Shaping an antibody against a Cohnella WYL domain-containing protein

The antibody covers a face of the Cohnella WYL domain-containing protein made mostly of strands, with a short helix at one edge. Aromatic rings lie there among arginines and lysines.

Target sequence: MSIEKCIGRIVDIIYQDSKGIITKRQINVYRIADGKVRAFDTAKQSFRSLSISGILAIQPVGRYVG

Starting antibody Fv: VH: QVHLQQSGAELMKPGASVKISCKATGYSIKNSAFEWVKQRPGHGLEWLGEILAYDGDAHYNEKFKGKATFTTDTSSNTAYMQLSSLTSEDSAVYYCSRAHGILIMNYWGQGTSVTVSS VL: DIVMTQATPSIPVTPGESVSISCRSNKSLVNYDGNEVLYWFLQRPGQSPRLLIFRISNRASGVPDRFSGSGSGTAFTLRISRVEAADVGIYFCLQIGTDGNTFGAGTKLELK

A model of the two together, with the target as the first chain:
Amino acid sequence: MSIEKCIGRIVDIIYQDSKGIITKRQINVYRIADGKVRAFDTAKQSFRSLSISGILAIQPVGRYVG
Amino acid sequence: QVHLQQSGAELMKPGASVKISCKATGYSIKNSAFEWVKQRPGHGLEWLGEILAYDGDAHYNEKFKGKATFTTDTSSNTAYMQLSSLTSEDSAVYYCSRAHGILIMNYWGQGTSVTVSS
Amino acid sequence: DIVMTQATPSIPVTPGESVSISCRSNKSLVNYDGNEVLYWFLQRPGQSPRLLIFRISNRASGVPDRFSGSGSGTAFTLRISRVEAADVGIYFCLQIGTDGNTFGAGTKLELK
């Protein structure tokens, strides 16, 4: 599963940041550009720009929501 | 209660630069993104790009790279767009719009008219 | 690049009529899982655009159910049942895509 297939979906990801810290995040994928995923993080209620290379695993969450 | 208030109309000379502000009230901008849109008669609406207020990460429509520059200032709860090297093609109404959650462009500023004299 | 075409620049209507506004793309907007991101906006005279429909068929908050959206692939439609005087203005479609966002040129709805 590639993150490019998840535009407009809510997904759970395993994410490693630039400091090597690994977290689980639930995001609504908005745009993929310039090697980054622009997403709304549902727990933080905030937009984030995530590196595609930091995404270690992806699982779609439930049914598609708009 | 969410509101976007843009700066007033600008009359500019060719070659100048202009900076348009978009002040948000009713929420903190740090968790949102801003979309910028240009409207000219006969050309419809054109998306200029977007900026994430959290870290200032911006993505520009390729057509407007080098023309438009986006910034935010979370202490004043305001987004900005600067247009450089103005020509008559830049005469338009410019809108800011909010993105938050699953929606983009559900809140719009009132628009800022920029007129570049010939 | 994605180009959005609204072939009809103006539609005259009588209040109470139903009308359909078309928007077409030059490339299929079908994405992963058929998840097209296609929005509709209304701009009334002298006002900013207002979001009506998001993701093809979902009405934004406060939008009456006489507005409905449909379509897939390259062809999309906004239908307005029982047109009212308040519905006059310019209707724009918008595609939201990886490389950027593209508006259609607009379709003006006007009373005859």

All structures and changes in binding described here come from computation, not experiment. Numbering is sequential along each chain. Antibody residues are marked heavy-chain or light-chain, and unmarked residues belong to the target. Each round mutates the template, the best design so far, and is compared with it.

Round 1. What happens with heavy-chain His59 to Tyr and light-chain Thr98 to Val?

Result: The pair is predicted to be neutral, so the template stays. Heavy-chain Tyr59 trades a hydrogen bond to Asp34 for contact with Arg31, Ala33 and Asp34, while light-chain Val98 leaves Ile32. Gains and losses may cancel.

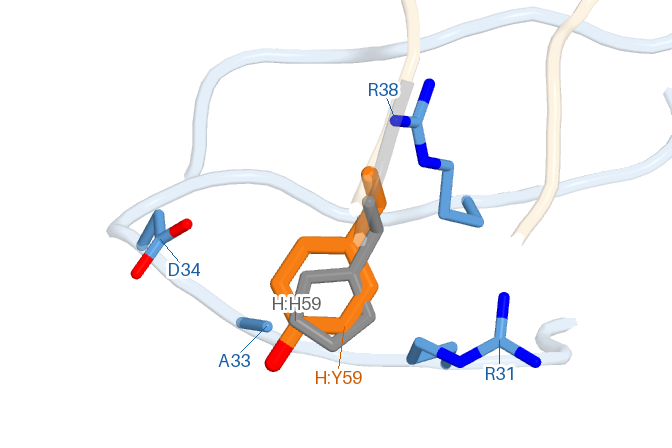
Heavy-chain His59 to Tyr near Arg31, Ala33 and Asp34, with the old side chain gray, the new one orange and target residues blue. Each close-up shows one of several predicted models, with close polar atoms joined by dashes; a bond that most other predictions lack is treated as absent in the text.

Round 2. How do heavy-chain Ala33 to Ile and Ala99 to Thr fare?

Result: They are predicted to be beneficial, and both enter the template. Each position keeps its contact with Phe47, and heavy-chain Ile33 also reaches Tyr30 and Arg38. Filling space beside the aromatic rings plausibly outweighs the hydrogen bonds lost to Ser49 and Asp34.

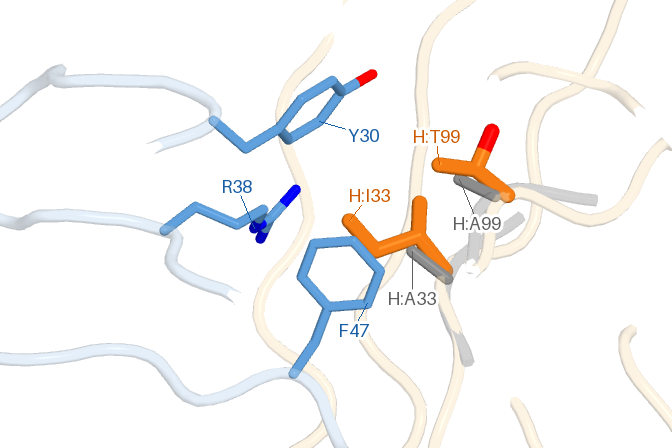
Heavy-chain Ala33 to Ile and Ala99 to Thr, with Tyr30, Arg38 and Phe47.

Round 3. What follows from heavy-chain Ser32 to Gly and Tyr54 to Trp?

Result: The predicted effect is neutral, and neither is kept. Heavy-chain position 32 only grazes Phe47 either way, and heavy-chain Trp54 lies against Arg48 as the tyrosine did. Either ring can offer arginine a flat face.

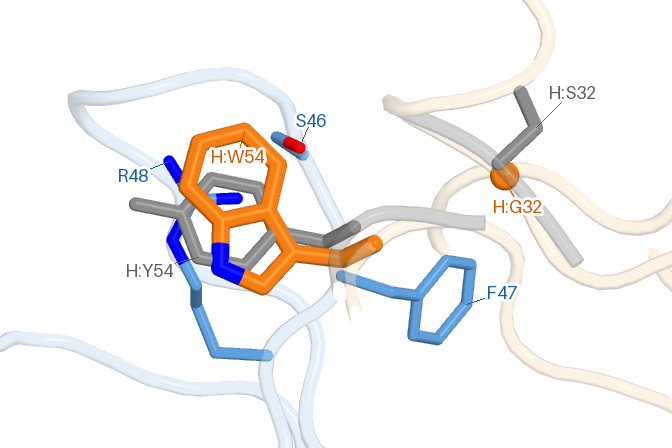
Heavy-chain Tyr54 to Trp and Ser32 to Gly, with Phe47 and Arg48.

Round 4. What about heavy-chain Ile33 to Asp and Thr99 to Ile, with light-chain Ile96 to Arg?

Result: This set is predicted to be strongly deleterious and is dropped. Heavy-chain Asp33 forms a salt bridge with Arg38 but leaves Tyr30, as does heavy-chain Glu50. Heavy-chain Ile99 gains Tyr30, and light-chain Arg96 stays against it. Shedding water from charges beside aromatic rings may cost more than the bridge repays.

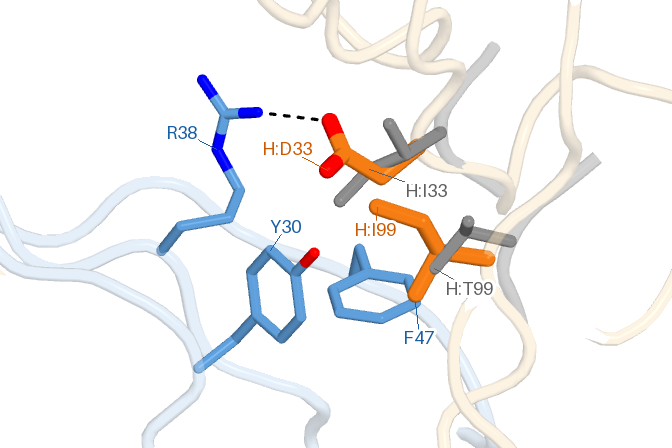
Heavy-chain Ile33 to Asp and Thr99 to Ile, with Tyr30, Arg38 and Phe47.

Round 5. How does the template respond to heavy-chain Leu52 to Ile and light-chain Tyr32 to Gly?

Result: Both are adopted, as the pair is predicted to be beneficial. Heavy-chain Ile52 exchanges Arg48 for Arg38 while keeping Phe47 and Ser49, and light-chain Gly32 largely gives up Lys5. A salt bridge to Lys36 goes, but heavy-chain Asp57 and His59 regain hydrogen bonds to Ser49 and Asp34, respectively, suggesting a better-seated loop.

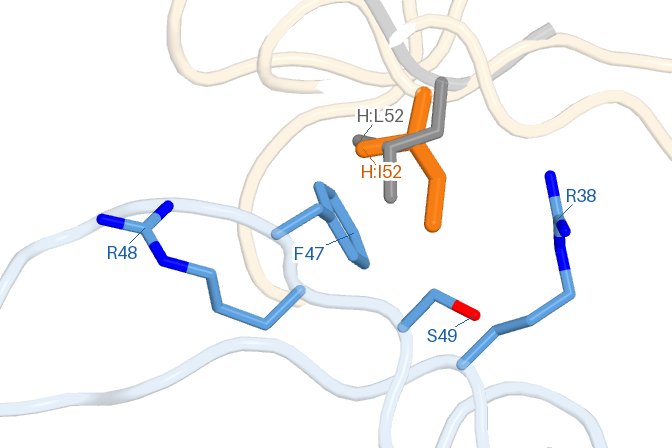
Heavy-chain Leu52 to Ile, with Arg38, Phe47, Arg48 and Ser49.

Round 6. What comes of heavy-chain Gly101 to Pro and Ile104 to Arg, with light-chain Gly100 to Leu?

Result: The combination is predicted to be deleterious and is set aside. Heavy-chain Pro101 settles against Phe40 and Phe47, and light-chain Leu100 remains at the fringe of Arg31. Heavy-chain Arg104 abandons Tyr30 and brings positive charge near Arg31, a likely penalty. Heavy-chain Glu35 also loses its hydrogen bond to Tyr30.

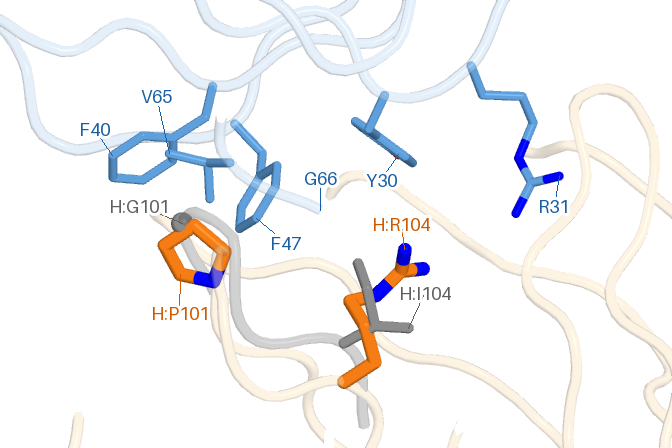
Heavy-chain Gly101 to Pro and Ile104 to Arg, with Tyr30, Arg31, Phe40 and Phe47.

Round 7. What is the effect of heavy-chain His59 to Glu and Gly101 to Ile?

Result: The prediction is strongly deleterious, leaving the template unchanged. Heavy-chain Glu59 bridges to Arg31 and Arg38, but like charge replaces the hydrogen bond to Asp34. Heavy-chain Ile101 gains Phe40, while heavy-chain Asn31 loses its bonds to Ser46 and Phe47. Repulsion, a displaced loop or both could be responsible.

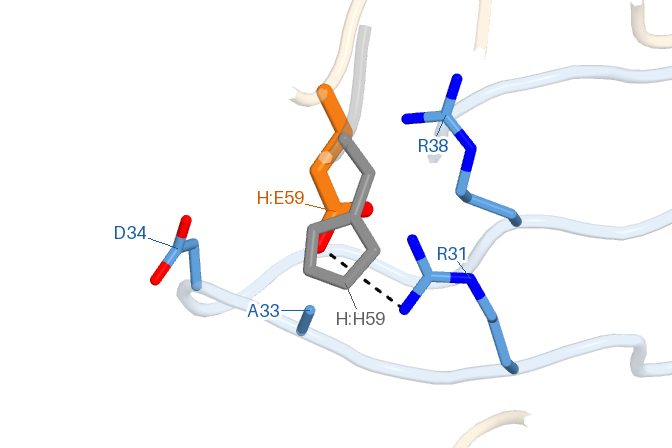
Heavy-chain His59 to Glu, with Arg31, Asp34 and Arg38.

Round 8. How does heavy-chain His100 to Ile fare alongside light-chain Asp33 to Gly, Gly100 to Thr and Asn101 to Ser?

Result: Together they are predicted to be beneficial, and all are carried forward. Heavy-chain Ile100 gives Phe40 a fully nonpolar partner, and heavy-chain Glu50 nestles against Arg31 and Arg38. Light-chain Gly33 swaps a salt bridge with Arg9 for a backbone hydrogen bond with Lys5. Light-chain Ser101 still bonds to Arg31, which light-chain Thr100 only brushes. No single mutation can take the credit.

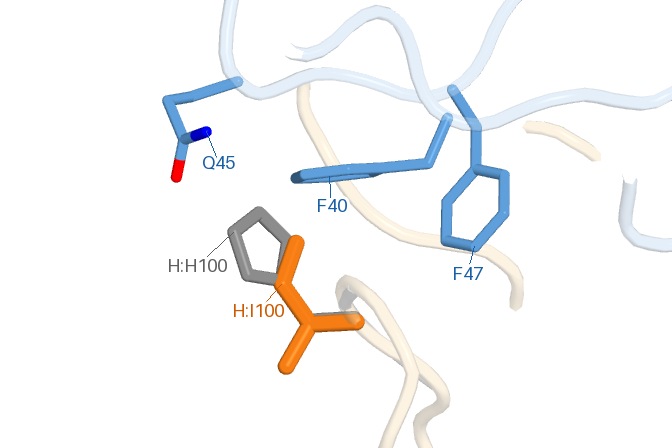
Heavy-chain His100 to Ile, with Phe40, Gln45 and Phe47.

Round 9. What do light-chain Ile96 to Gly, Gly97 to Leu and Asp99 to Glu do?

Result: Predicted to be beneficial, these join the template. Light-chain Gly96 mostly releases Tyr30, while light-chain Leu97 finds a hydrophobic partner in Ile7. Backbone hydrogen bonding to Arg31 shifts from light-chain position 97 to light-chain Thr98 and Glu99, and the latter also meets Ala33. The loop seems to fit better, despite a persisting like charge near Asp34.

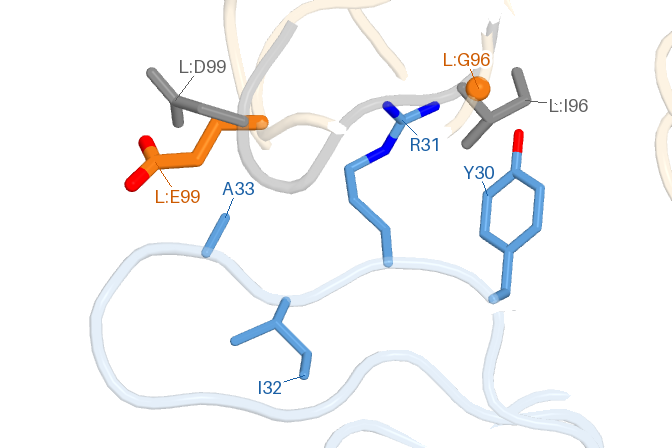
Light-chain Asp99 to Glu and Ile96 to Gly, with Tyr30, Arg31 and Ala33.

Round 10. What happens with heavy-chain His59 to Arg and Ile102 to Gln?

Result: This pair is predicted to be strongly deleterious and is discarded. Heavy-chain Arg59 bridges to Asp34 but approaches the positive Arg38, and heavy-chain Asp57 loses its bridge to Lys36. Heavy-chain Gln102 stays peripheral. With acid and base both nearby, either charge at heavy-chain position 59 may meet repulsion.

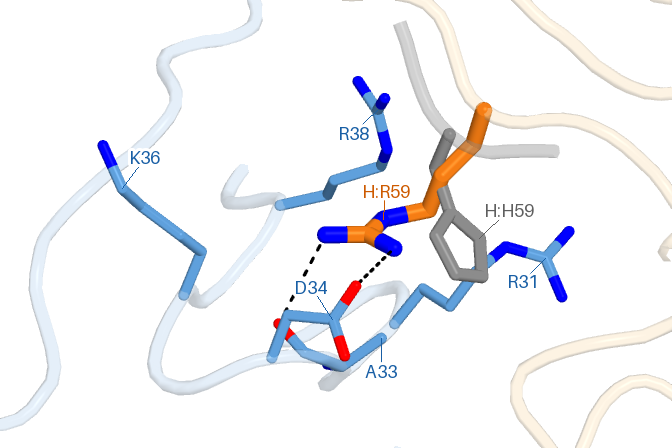
Heavy-chain His59 to Arg, with Asp34, Lys36 and Arg38.

Round 11. What follows from heavy-chain Glu50 to Asp, Asp55 to Asn and Thr99 to Arg?

Result: A deleterious effect is predicted, so none is kept. Heavy-chain Asp50 retains the bridges to Arg31 and Arg38 but loses its snug fit and the hydrogen bond to Tyr30, probably through shorter reach. Heavy-chain Arg99 puts charge against Tyr30 and Phe47, while heavy-chain Asn55 still only skims Ser49.

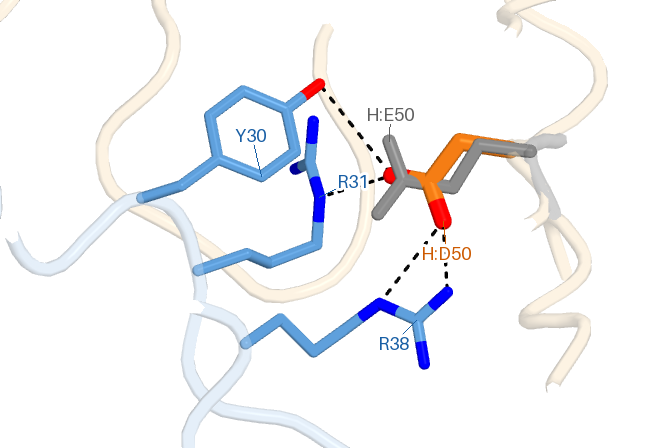
Heavy-chain Glu50 to Asp, with Tyr30, Arg31 and Arg38.

Round 12. How do heavy-chain Ile33 to Phe and light-chain Thr100 to Arg fare?

Result: They are predicted to be strongly deleterious, and the template stands. Heavy-chain Phe33 adds Arg38 to its contacts, yet heavy-chain Asn31 and Glu50 lose hydrogen bonds to Phe47 and Tyr30, respectively. The ring may be too bulky, though light-chain Arg100, at the edge of Arg31, could share the blame.

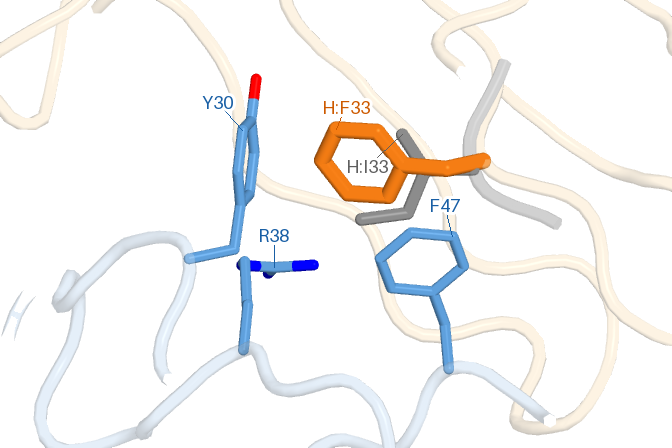
Heavy-chain Ile33 to Phe, with Tyr30, Arg38 and Phe47.

Round 13. What about heavy-chain Tyr54 to Arg, with light-chain Arg55 to Glu and Ser101 to Lys?

Result: The set is predicted to be strongly deleterious and goes no further. Heavy-chain Arg54 and light-chain Lys101 hydrogen-bond to Ser46 and Tyr30, respectively, but probably suffer repulsion from Arg48 and Arg31. Light-chain Glu55 forfeits the arginine's bonds to Asn28 and the Gly8 backbone.

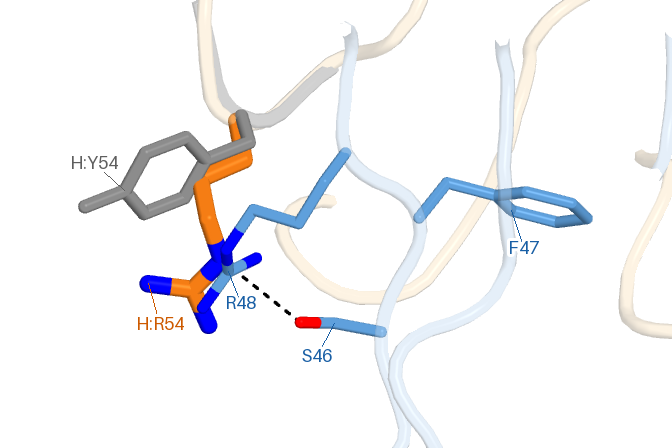
Heavy-chain Tyr54 to Arg, with Ser46, Phe47 and Arg48.

Round 14. What comes of light-chain Val37 to Leu and Glu99 to Ser?

Result: These are predicted to be neutral and are not retained. Light-chain Leu37 extends from Ile7 to Gly8. Light-chain Ser99 removes the like charge near Asp34 but loses the backbone bond to Arg31, perhaps an even trade.

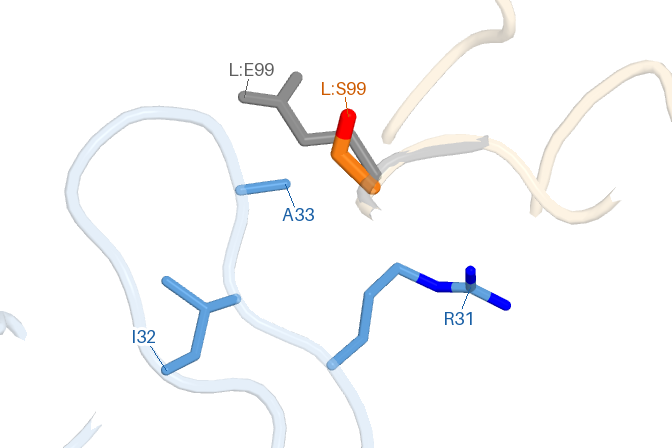
Light-chain Glu99 to Ser, with Arg31, Ile32 and Ala33.

Round 15. What is the effect of heavy-chain Ser32 to Leu and Gly101 to Pro?

Result: The outcome is predicted to be neutral, so the template holds. Heavy-chain Leu32 remains marginal. Heavy-chain Pro101 meets Phe40 and Phe47, but heavy-chain Ile100 and Thr99 lose those contacts, apparently just redistributing them. This suggests the proline was not the main liability in round 6.

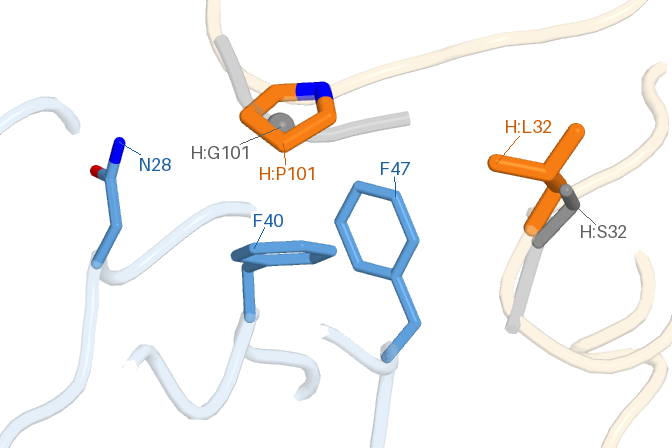
Heavy-chain Gly101 to Pro and Ser32 to Leu, with Phe40 and Phe47.

Round 16. How do heavy-chain Ile33 to Gln and Tyr54 to Glu fare with light-chain Gly33 to Gln?

Result: They are predicted to be deleterious and are left out. Heavy-chain Gln33 hydrogen-bonds to Arg38, heavy-chain Glu54 bridges to Arg48, and light-chain Gln33 only grazes Arg9. Tyr30, however, loses its contact with heavy-chain position 33 and its bonds to heavy-chain Glu35 and Glu50, which likely outweighs the new pairings.

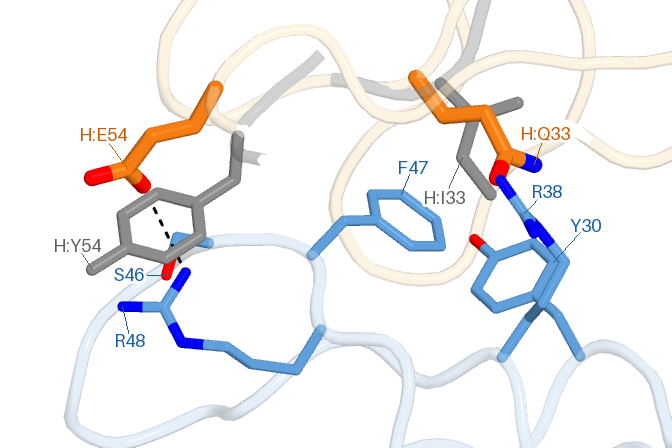
Heavy-chain Ile33 to Gln and Tyr54 to Glu, with Tyr30, Arg38 and Arg48.

Round 17. What happens with heavy-chain Ile52 to Tyr and Ile100 to Met?

Result: The pair is predicted to be deleterious and is not adopted. Heavy-chain Met100 adds Phe47 to Phe40, but heavy-chain Tyr52 keeps only Arg38, leaving Phe47 and Ser49. Heavy-chain Glu50 loses its bridge to Arg38, suggesting that the larger ring crowds this site.

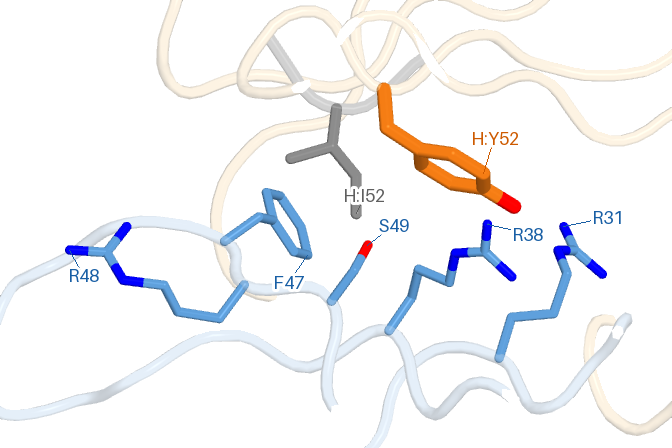
Heavy-chain Ile52 to Tyr, with Arg38, Phe47 and Ser49.

The best design is the template from round 9, which also carries the mutations of rounds 2, 5 and 8. It is predicted to bind far better than the start, with a confidently modelled interface.

Final antibody Fv: VH: QVHLQQSGAELMKPGASVKISCKATGYSIKNSIFEWVKQRPGHGLEWLGEIIAYDGDAHYNEKFKGKATFTTDTSSNTAYMQLSSLTSEDSAVYYCSRTIGILIMNYWGQGTSVTVSS VL: DIVMTQATPSIPVTPGESVSISCRSNKSLVNGGGNEVLYWFLQRPGQSPRLLIFRISNRASGVPDRFSGSGSGTAFTLRISRVEAADVGIYFCLQGLTETSTFGAGTKLELK

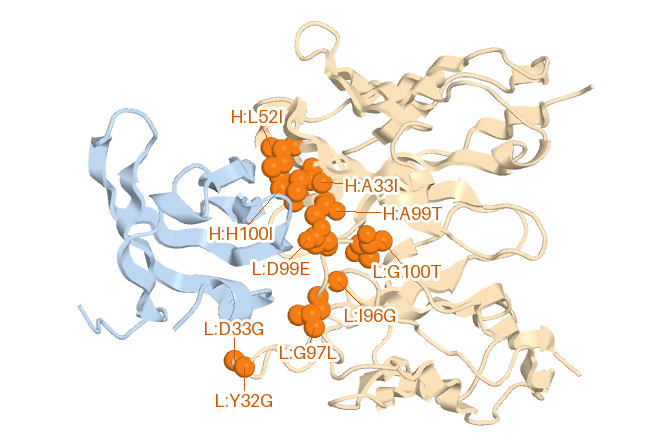
The final complex, with the target pale blue, the antibody pale orange and side chains that differ from the start as orange spheres.

What does this target want? Mutations came in groups, so preferences at single positions are inferences. The predictions favor medium-sized, uncharged side chains against Tyr30, Phe40 and Phe47: isoleucine at heavy-chain 33, 52, 100 and 104, and threonine at heavy-chain 99. They favor keeping heavy-chain Glu35 and Glu50 bonded to Tyr30, with heavy-chain Glu50 and Asp57 pairing with the basic patch of Arg31, Lys36 and Arg38. An aromatic ring at heavy-chain 54 suits Arg48, and an uncharged residue at heavy-chain 59 suits the mixed charges around Asp34.

The favored design also keeps heavy-chain Asn31 bonded to the Phe47 backbone and light-chain Arg55 to Gly8 and Asn28. It covers Ile7 with light-chain Leu97 and meets Arg31 with light-chain backbone bonds and a small polar residue at light-chain 101.

The predictions disfavor added positive charge near the target's arginines, large rings at heavy-chain 33 or 52, and new salt bridges gained at the expense of the contacts around Tyr30 and Phe47.